# Designing a nanobody against a DUF1653 domain-containing protein

An aromatic phenylalanine ends the chain of the target, a DUF1653 domain-containing protein, beside a site of strands and loops that mixes hydrophobic and charged side chains. The binder is a nanobody, numbered sequentially along its chain. All structures and binding outcomes here are computed, not measured.

Target: MPPVPGIYRHYKGALYEVLGSAQHSENEETLVVYRALYGEYGLWVRPLAMFTETVEQDGQTRPRFALEKAF

Starting nanobody: QVQLVESGGGLVQAGGSLRLSCAASGSTSSIYLTGWYRQAPGKERELVAAIRISSGSAYYADSVKGRFTISRDNAKNTVYLQMNSLKPEDTAVYYCAAFARGSTLPYWGQGTQVTVSS

Backbone model:
Amino acid sequence: MPPVPGIYRHYKGALYEVLGSAQHSENEETLVVYRALYGEYGLWVRPLAMFTETVEQDGQTRPRFALEKAF
Amino acid sequence: QVQLVESGGGLVQAGGSLRLSCAASGSTSSIYLTGWYRQAPGKERELVAAIRISSGSAYYADSVKGRFTISRDNAKNTVYLQMNSLKPEDTAVYYCAAFARGSTLPYWGQGTQVTVSS
């Protein structure tokens, strides 16, 4: 399932807004569209699997992007 | 284009309250999210609260949960930040930012100073 729109926290602490998902026109891959809520407020895309994956940090598994507030 | 004007800042004693306003003009129908950021001297600007314009759904930073309330009045194109139980640590310039469809960068207000004295 694509991530719901809302505010997410990256495992390193920074906040992002997920705007939604789009389909890549060339290979049909689902891409999550999201924006940094800090710095230069960049608009980014990332393949769904990479957005929703877990990471290991200090021997613990945690989501790369954790939902803080669903919109 | 969108223009934002903040108002309502000032000097207040610890424990007091202030209400900030962010009035939007211009192409306001494209705004989907408005946030309040704050920046204290020597620190990076941080998101304090944000509201989805269509639904009123709100996000709060942990440091202000329970004390601050963000709300909107879509008829007036205005977003508010009610700040209660203010602490000296809340002292900062407060900025509103509007995120609009069709724009990659947010629109910013000029900022309003909030100073909380002990």
């Amino acid at each position: 399932m694509p991530p719901v729109p809302g505010i997410y926290r990256h495992y390193k602490g920074a906040l992002y807004e997920v705007l939604g998902s789009a389909q890549h026109s060339e290979n049909e891959e689902t891409l999550v569209v999201y924006r940094a809520l800090y710095g230069e407020y960049g608009l980014w895309v990332r393949p769904l699997a990479m957005f929703t994956e877990t990471v290991e940090q200090d021997g613990q598994t945690r989501p790369r992007f954790a939902l803080e507030k669903a919109f | 284009q969108v223009q934002l004007v903040e108002s309502g800042g000032g000097l207040v004693q610890a424990g007091g309250s202030l209400r900030l306003s962010c009035a939007a003009s211009g192409s306001t129908s494209s705004i989907y999210l408005t946030g309040w950021y704050r920046q204290a001297p020597g620190k990076e600007r941080e998101l304090v609260a944000a509201i989805r314009i269509s639904s009123g759904s709100a996000y709060y930073a942990d440091s202000v949960k329970g004390r601050f309330t963000i709300s909107r009045d879509n008829a007036k194109n205005t977003v508010y930040l009610q700040m209660n139980s203010l602490k000296p640590e809340d002292t900062a310039v407060y900025y509103c930012a509007a995120f609009a469809r069709g724009s990659t960068l947010p629109y910013w207000g000029q900022g309003t100073q909030v100073t909380v004295s002990s």

Each mutant is built on and compared with the current lead, initially the starting nanobody. Mutated residues are the binder's, and the residues they contact are the target's.

## Mutant 1

Problem: Leu33 in CDR1 packs against the target's Phe71, while Ser57 in CDR2 grazes Lys69, Ala70 and Phe71. What follows from Leu33 to Lys and Ser57 to Trp?

Solution: Predicted affinity is much lower, and no reliable pose emerges. A charge beside Phe71 may be costly, as may tryptophan's bulk.

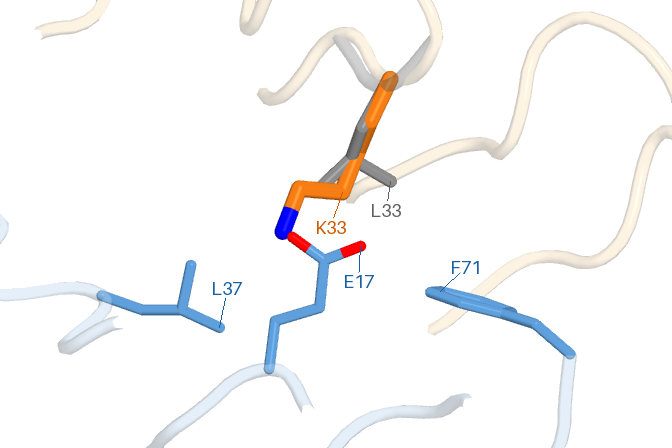
Leu33 to Lys, overlaid on the lead's pose (old side chain gray, new orange), with target Glu17, Leu37 and Phe71 in blue. Only one of the repeated predictions is pictured each time, with dashes for its possible hydrogen bonds; the description keeps to bonds found in a majority of the models.

## Mutant 2

Problem: In CDR3, Leu105 brushes Glu40 and Pro106 rests on Tyr41. What do Leu105 to Ile and Pro106 to Arg do?

Solution: Predicted affinity is lower. Ile105 makes no lasting contact, but Arg106 still meets Tyr41 and binder Thr104 gains Leu43, so the contacts leave the decline unexplained.

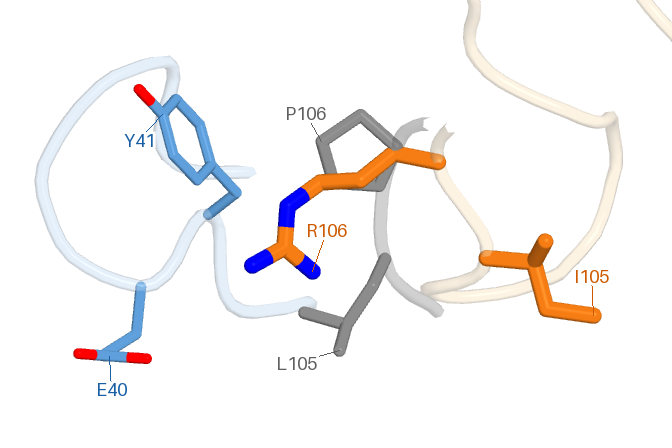
Leu105 to Ile and Pro106 to Arg near target Glu40 and Tyr41.

## Mutant 3

Problem: Leu33 contacts Phe71, while Ser57 and Leu105 hardly reach the target. How do Leu33 to Tyr, Ser57 to Gly and Leu105 to Ile fare?

Solution: They give much lower predicted affinity and no dependable pose. Tyrosine's hydroxyl-bearing ring may fit poorly beside Phe71.

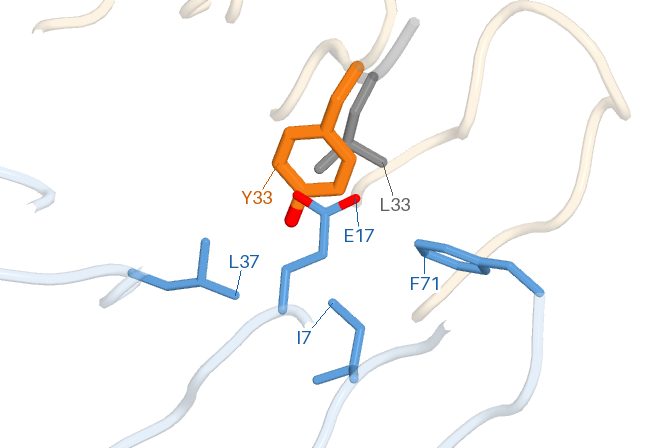
Leu33 to Tyr near target Ile7, Glu17 and Phe71.

## Mutant 4

Problem: Tyr32 in CDR1 hydrogen-bonds to Glu17 and packs against it and Leu19; Pro106 meets Tyr41. What about Tyr32 to His with Pro106 to Arg?

Solution: Predicted affinity is essentially unchanged. His32 keeps the hydrogen bond without the packing, and Arg106 stays on Tyr41. A backbone hydrogen bond to Arg35 shifts from binder Thr104 to Ala100. Retaining these polar links may suffice.

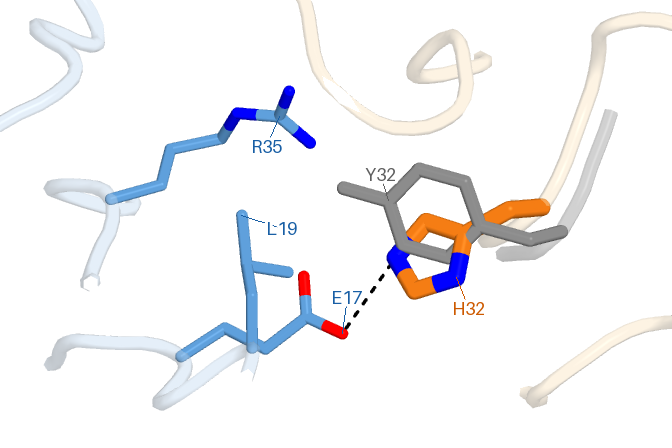
Tyr32 to His near target Glu17, Leu19 and Arg35.

## Mutant 5

Problem: Tyr59 in CDR2 lies across Ile7, Leu15, Glu68 and Lys69; CDR3's Ser103 skims Arg35, and Leu105 skims Glu40. What comes of Tyr59 to Thr, Ser103 to Thr and Leu105 to Phe?

Solution: Predicted affinity is far lower, with the pose uncertain. Threonine is probably too short to cover tyrosine's broad patch.

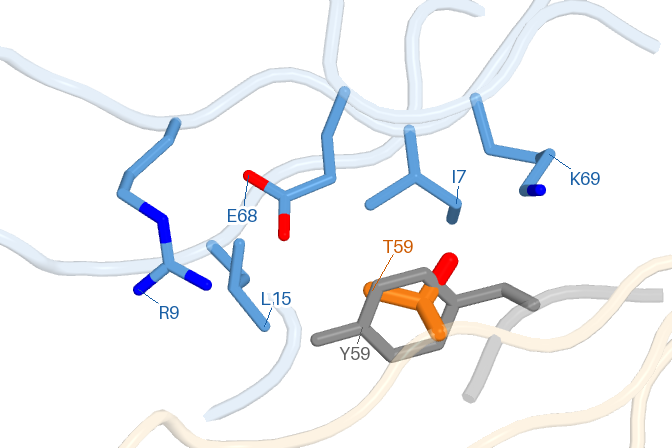
Tyr59 to Thr near target Ile7, Leu15, Glu68 and Lys69.

## Mutant 6

Problem: Leu33 sits against Phe71; Ser103 and Leu105 are peripheral. What happens with Leu33 to Lys, Ser103 to Leu and Leu105 to Pro?

Solution: No convincing pose forms, and predicted affinity is much lower. Lys33, shared with mutant 1, is a suspect, though proline could also distort CDR3.

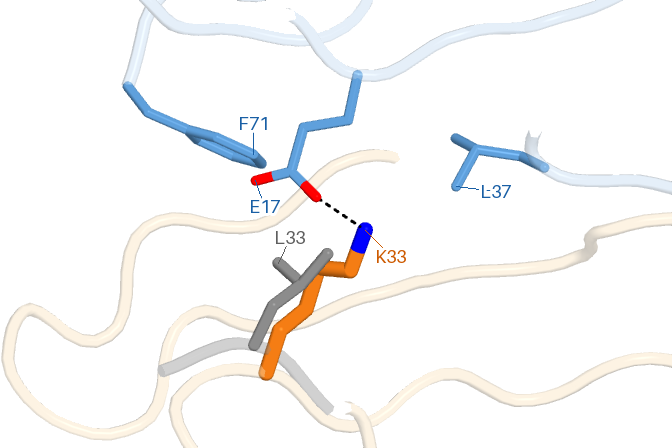
Leu33 to Lys near target Glu17, Leu37 and Phe71.

## Mutant 7

Problem: Arg52 in CDR2 leans on Phe71, which Ser57 grazes. How do Arg52 to Leu and Ser57 to Gly compare?

Solution: The pair has lower predicted affinity. Leu52 still packs on Phe71 and Gly57 skims it, but binder Tyr32 stops packing against Glu17, suggesting an indirect cost.

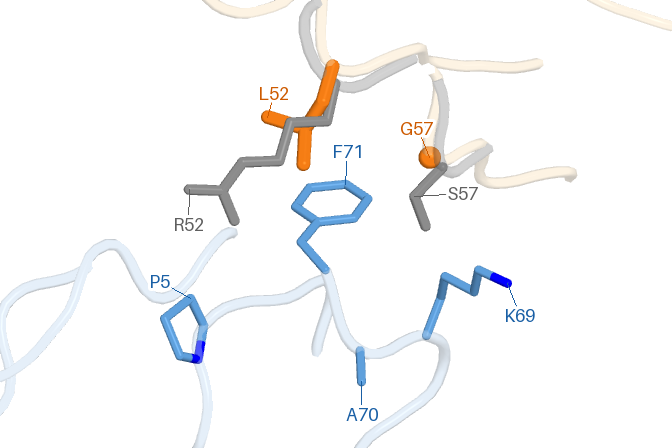
Arg52 to Leu and Ser57 to Gly near target Lys69, Ala70 and Phe71.

## Mutant 8

Problem: Leu33 and Arg52 contact Phe71, and Tyr59 covers the Ile7 patch. What results from Leu33 to Phe, Arg52 to Gly and Tyr59 to Leu?

Solution: Predicted affinity is lower. Phe33 adds Ile7 and Glu17, and binder Ser57 and Ala58 engage Lys69. However, Gly52 scarcely reaches Phe71, Leu59 loses Leu15 and Glu68, and binder Tyr32 and Phe99 leave Leu19 and Tyr41 respectively. The losses apparently outweigh the gains.

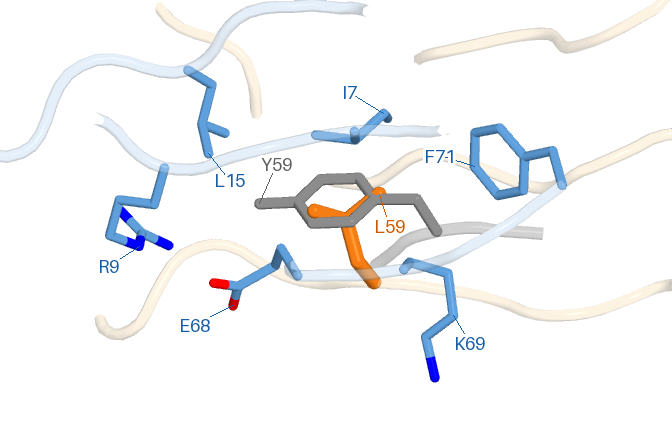
Tyr59 to Leu near target Ile7, Leu15, Glu68 and Lys69.

## Mutant 9

Problem: Phe99 in CDR3 spans Arg35, Leu37 and Tyr41; Arg52 meets Phe71, and Ser103 brushes Arg35. What do Arg52 to Pro, Phe99 to Ile and Ser103 to Thr do?

Solution: They lower predicted affinity. Pro52 keeps Phe71 and Thr103 gains a backbone hydrogen bond to Arg35, but Ile99 reaches only Arg35. The ring's wider coverage is probably missed.

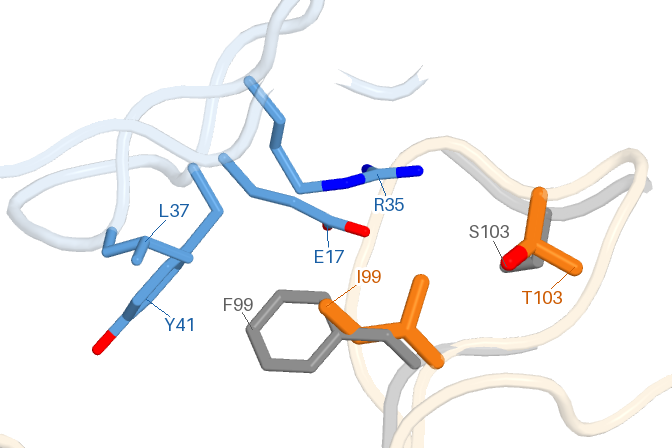
Phe99 to Ile and Ser103 to Thr near target Arg35, Leu37 and Tyr41.

## Mutant 10

Problem: Tyr32 hydrogen-bonds to Glu17, and Ser57 lies lightly against the target's tail. What follows from Tyr32 to Arg and Ser57 to Gly?

Solution: Predicted affinity is higher, and this becomes the current lead. Arg32 forms a salt bridge with Glu17, plausibly outweighing repulsion from the target's nearby Arg35. Gly57 only grazes Lys69 and Phe71.

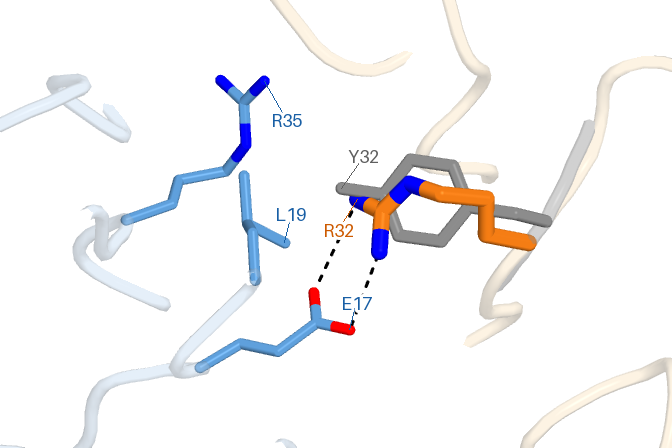
Tyr32 to Arg near target Glu17, Leu19 and Arg35.

## Mutant 11

Problem: Leu33 packs against Phe71, and Leu105 now brushes Arg35 and Glu40. How do Leu33 to Gln and Leu105 to Pro fare?

Solution: Much lower predicted affinity accompanies an unresolved pose. A polar amide may suit Phe71 poorly, or proline may bend CDR3.

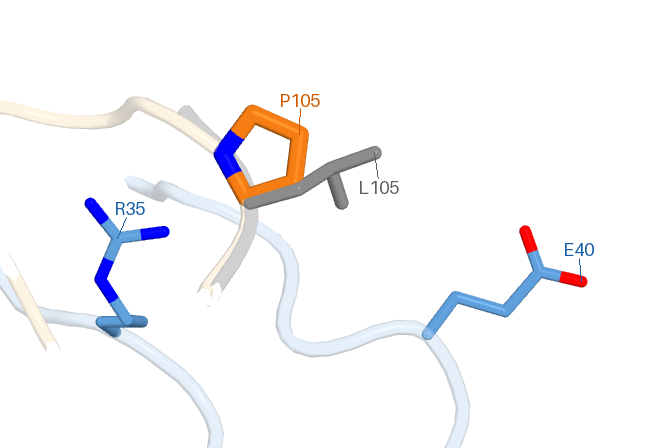
Leu105 to Pro, overlaid on the lead's pose, near target Arg35 and Glu40.

## Mutant 12

Problem: Leu33 contacts Phe71, and in this lead Ser103 makes a backbone hydrogen bond to Arg35. What about Leu33 to Val and Ser103 to Arg?

Solution: Predicted affinity is lower. Val33 hardly reaches Glu17 or Phe71, probably being too short. Arg103 loses the hydrogen bond, perhaps repelled by Arg35.

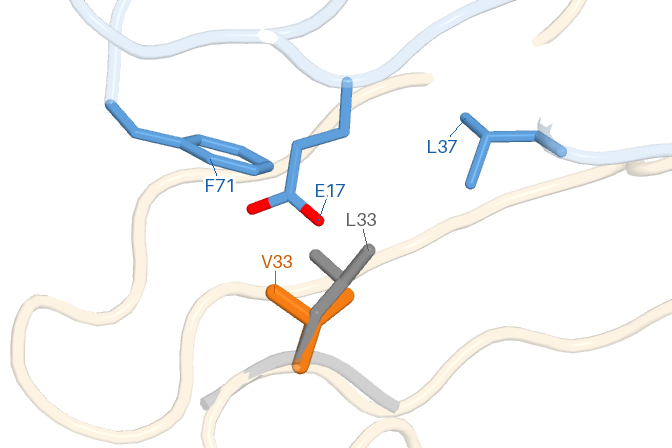
Leu33 to Val near target Glu17, Leu37 and Phe71.

## Mutant 13

Problem: Arg32 pairs with Glu17, Leu33 meets Phe71, and Phe99 spans Arg35, Leu37 and Tyr41. What comes of Arg32 to Asn, Leu33 to Gly and Phe99 to Pro?

Solution: Predicted affinity is far lower, without a trustworthy pose. Removing the charge and both hydrophobic side chains likely leaves too little anchorage.

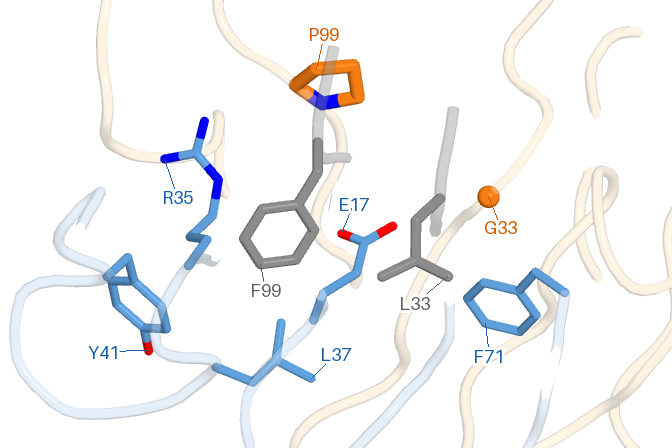
Leu33 to Gly and Phe99 to Pro, overlaid on the lead's pose, near target Arg35, Leu37, Tyr41 and Phe71.

## Mutant 14

Problem: Arg32 pairs with Glu17, Leu105 skims Arg35 and Glu40, and Pro106 rests on Tyr41. What happens with Arg32 to Leu, Leu105 to Glu and Pro106 to Leu?

Solution: The result is lower predicted affinity. Leu106 keeps Tyr41, but Leu32 and Glu105 hold no stable contact. Binder Arg52 takes over the Glu17 salt bridge, apparently without making up for the backbone hydrogen bonds to Arg35 that Ser103 and Thr104 lose.

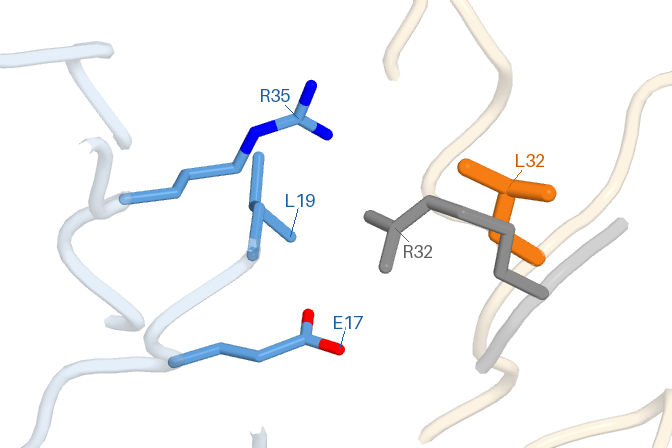
Arg32 to Leu near target Glu17, Leu19 and Arg35.

## Mutant 15

Problem: Phe99 covers Arg35, Leu37 and Tyr41, with Leu105 at the margin. What do Phe99 to Val and Leu105 to Gln do?

Solution: Predicted affinity ends up much lower, and no pose is convincing. Valine probably cannot fill the ring's space.

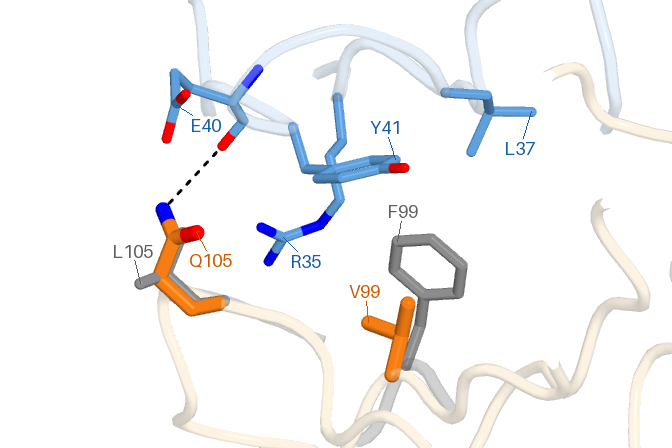
Phe99 to Val and Leu105 to Gln near target Arg35, Leu37, Glu40 and Tyr41.

## Mutant 16

Problem: Ala58 in CDR2 grazes Lys69, while the Ser103 and Thr104 backbones hydrogen-bond to Arg35. How do Ala58 to Arg, Ser103 to Tyr and Thr104 to Trp compare?

Solution: Predicted affinity is far lower. Arg58 only brushes Lys69. Trp104 keeps its hydrogen bond, but Tyr103 does not, and binder Tyr59 loses one to Arg9. The added bulk may unsettle the fit.

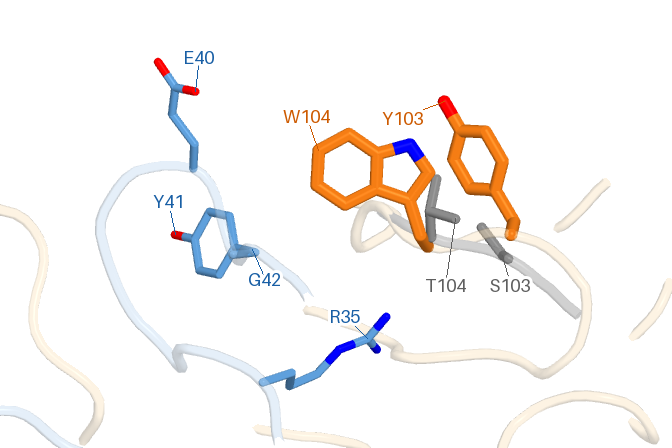
Ser103 to Tyr and Thr104 to Trp near target Arg35, Glu40 and Tyr41.

## Mutant 17

Problem: Gly57 skims Lys69 and Phe71; Leu105 skims Arg35 and Glu40. What results from Gly57 to Arg and Leu105 to Ile?

Solution: Predicted affinity holds about level, so the lead stays. Arg57 packs against Phe71 and hydrogen-bonds to Ala70's backbone, but repulsion from Lys69 may cancel those gains. Ile105 just brushes Glu40.

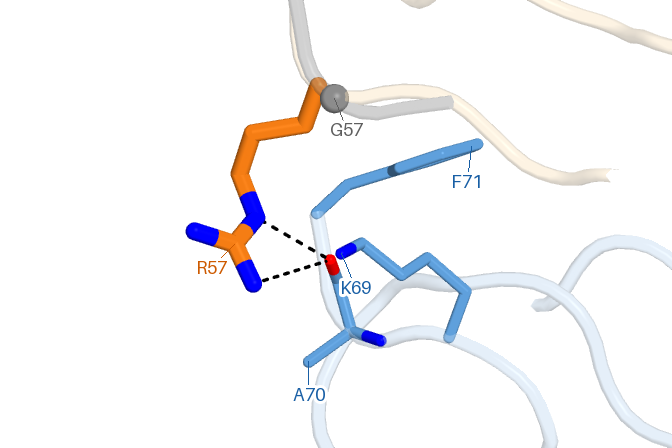
Gly57 to Arg near target Lys69, Ala70 and Phe71.

## Mutant 18

Problem: Leu33 and Arg52 pack against Phe71, which Gly57 hardly reaches. What follows from Leu33 to Met, Arg52 to Asn and Gly57 to Gln?

Solution: Higher predicted affinity makes this the current lead. All three new residues pack against Phe71; Met33 also meets Glu17, and Gln57 packs against and hydrogen-bonds to Lys69. Methionine's flexibility and glutamine's uncharged reach may both help, though no mutation is tested alone.

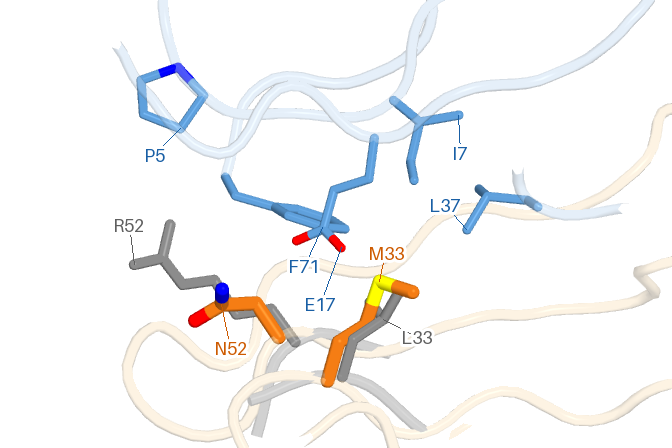
Leu33 to Met and Arg52 to Asn near target Ile7, Glu17 and Phe71.

## Mutant 19

Problem: Phe99 and Pro106 both contact Tyr41, with Leu105 peripheral. How do Phe99 to Gly, Leu105 to Lys and Pro106 to Val fare?

Solution: Predicted affinity is much lower, with no settled pose. Glycine likely leaves a gap over Arg35, Leu37 and Tyr41.

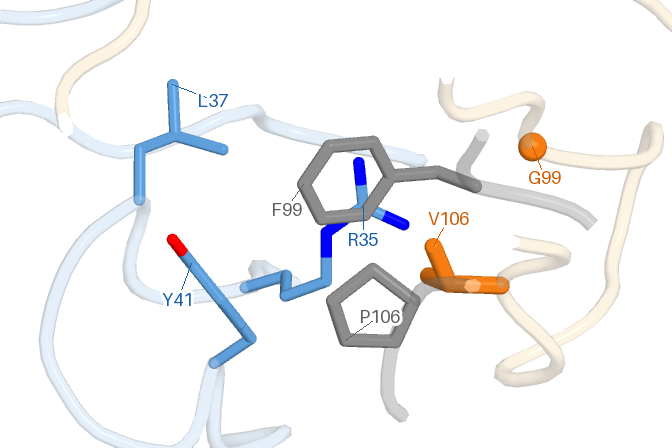
Phe99 to Gly and Pro106 to Val near target Arg35, Leu37 and Tyr41.

## What the target wants

Mutant 18 is the best design, carrying Tyr32 to Arg, Leu33 to Met, Arg52 to Asn and Ser57 to Gln (by way of Gly). Its predicted affinity is much higher than the starting nanobody's, with moderate confidence in the modelled interface.

Final nanobody: QVQLVESGGGLVQAGGSLRLSCAASGSTSSIRMTGWYRQAPGKERELVAAINISSGQAYYADSVKGRFTISRDNAKNTVYLQMNSLKPEDTAVYYCAAFARGSTLPYWGQGTQVTVSS

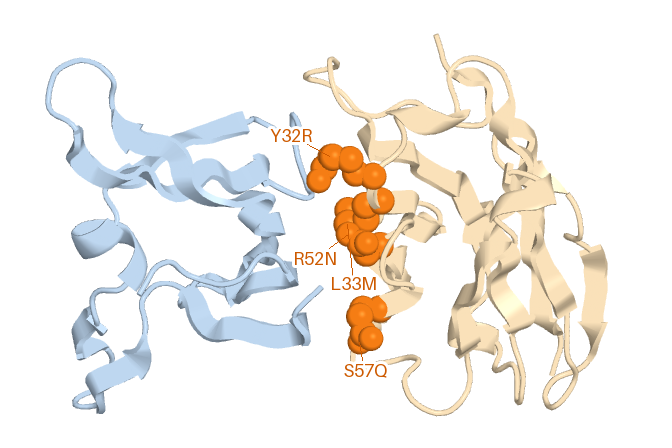
The final complex, target pale blue and binder pale orange, with side chains that differ from the start as orange spheres.

The predictions favor arginine at binder position 32, paired with the target's Glu17. Around the target's Phe71, they favor a flexible hydrophobic side chain at 33, with asparagine at 52 and a neutral hydrogen-bonding side chain at 57 that reaches Lys69.

They also favor keeping the binder's aromatic rings: Tyr59 over Ile7, Leu15, Glu68 and Lys69, and Phe99 over Arg35, Leu37 and Tyr41. Framework Tyr37 and Leu47 meet the target's Leu37, while Tyr37, Pro106 and Trp108 meet its Tyr41; the framework residues were never varied. Small residues at 103 and 104 appear to suit the backbone hydrogen bonds to Arg35.

Mutations always came in groups, so individual blame is uncertain, but the predictions argue against polar, short or aromatic residues at 33, smaller ones at 59 or 99, and bulky ones at 103.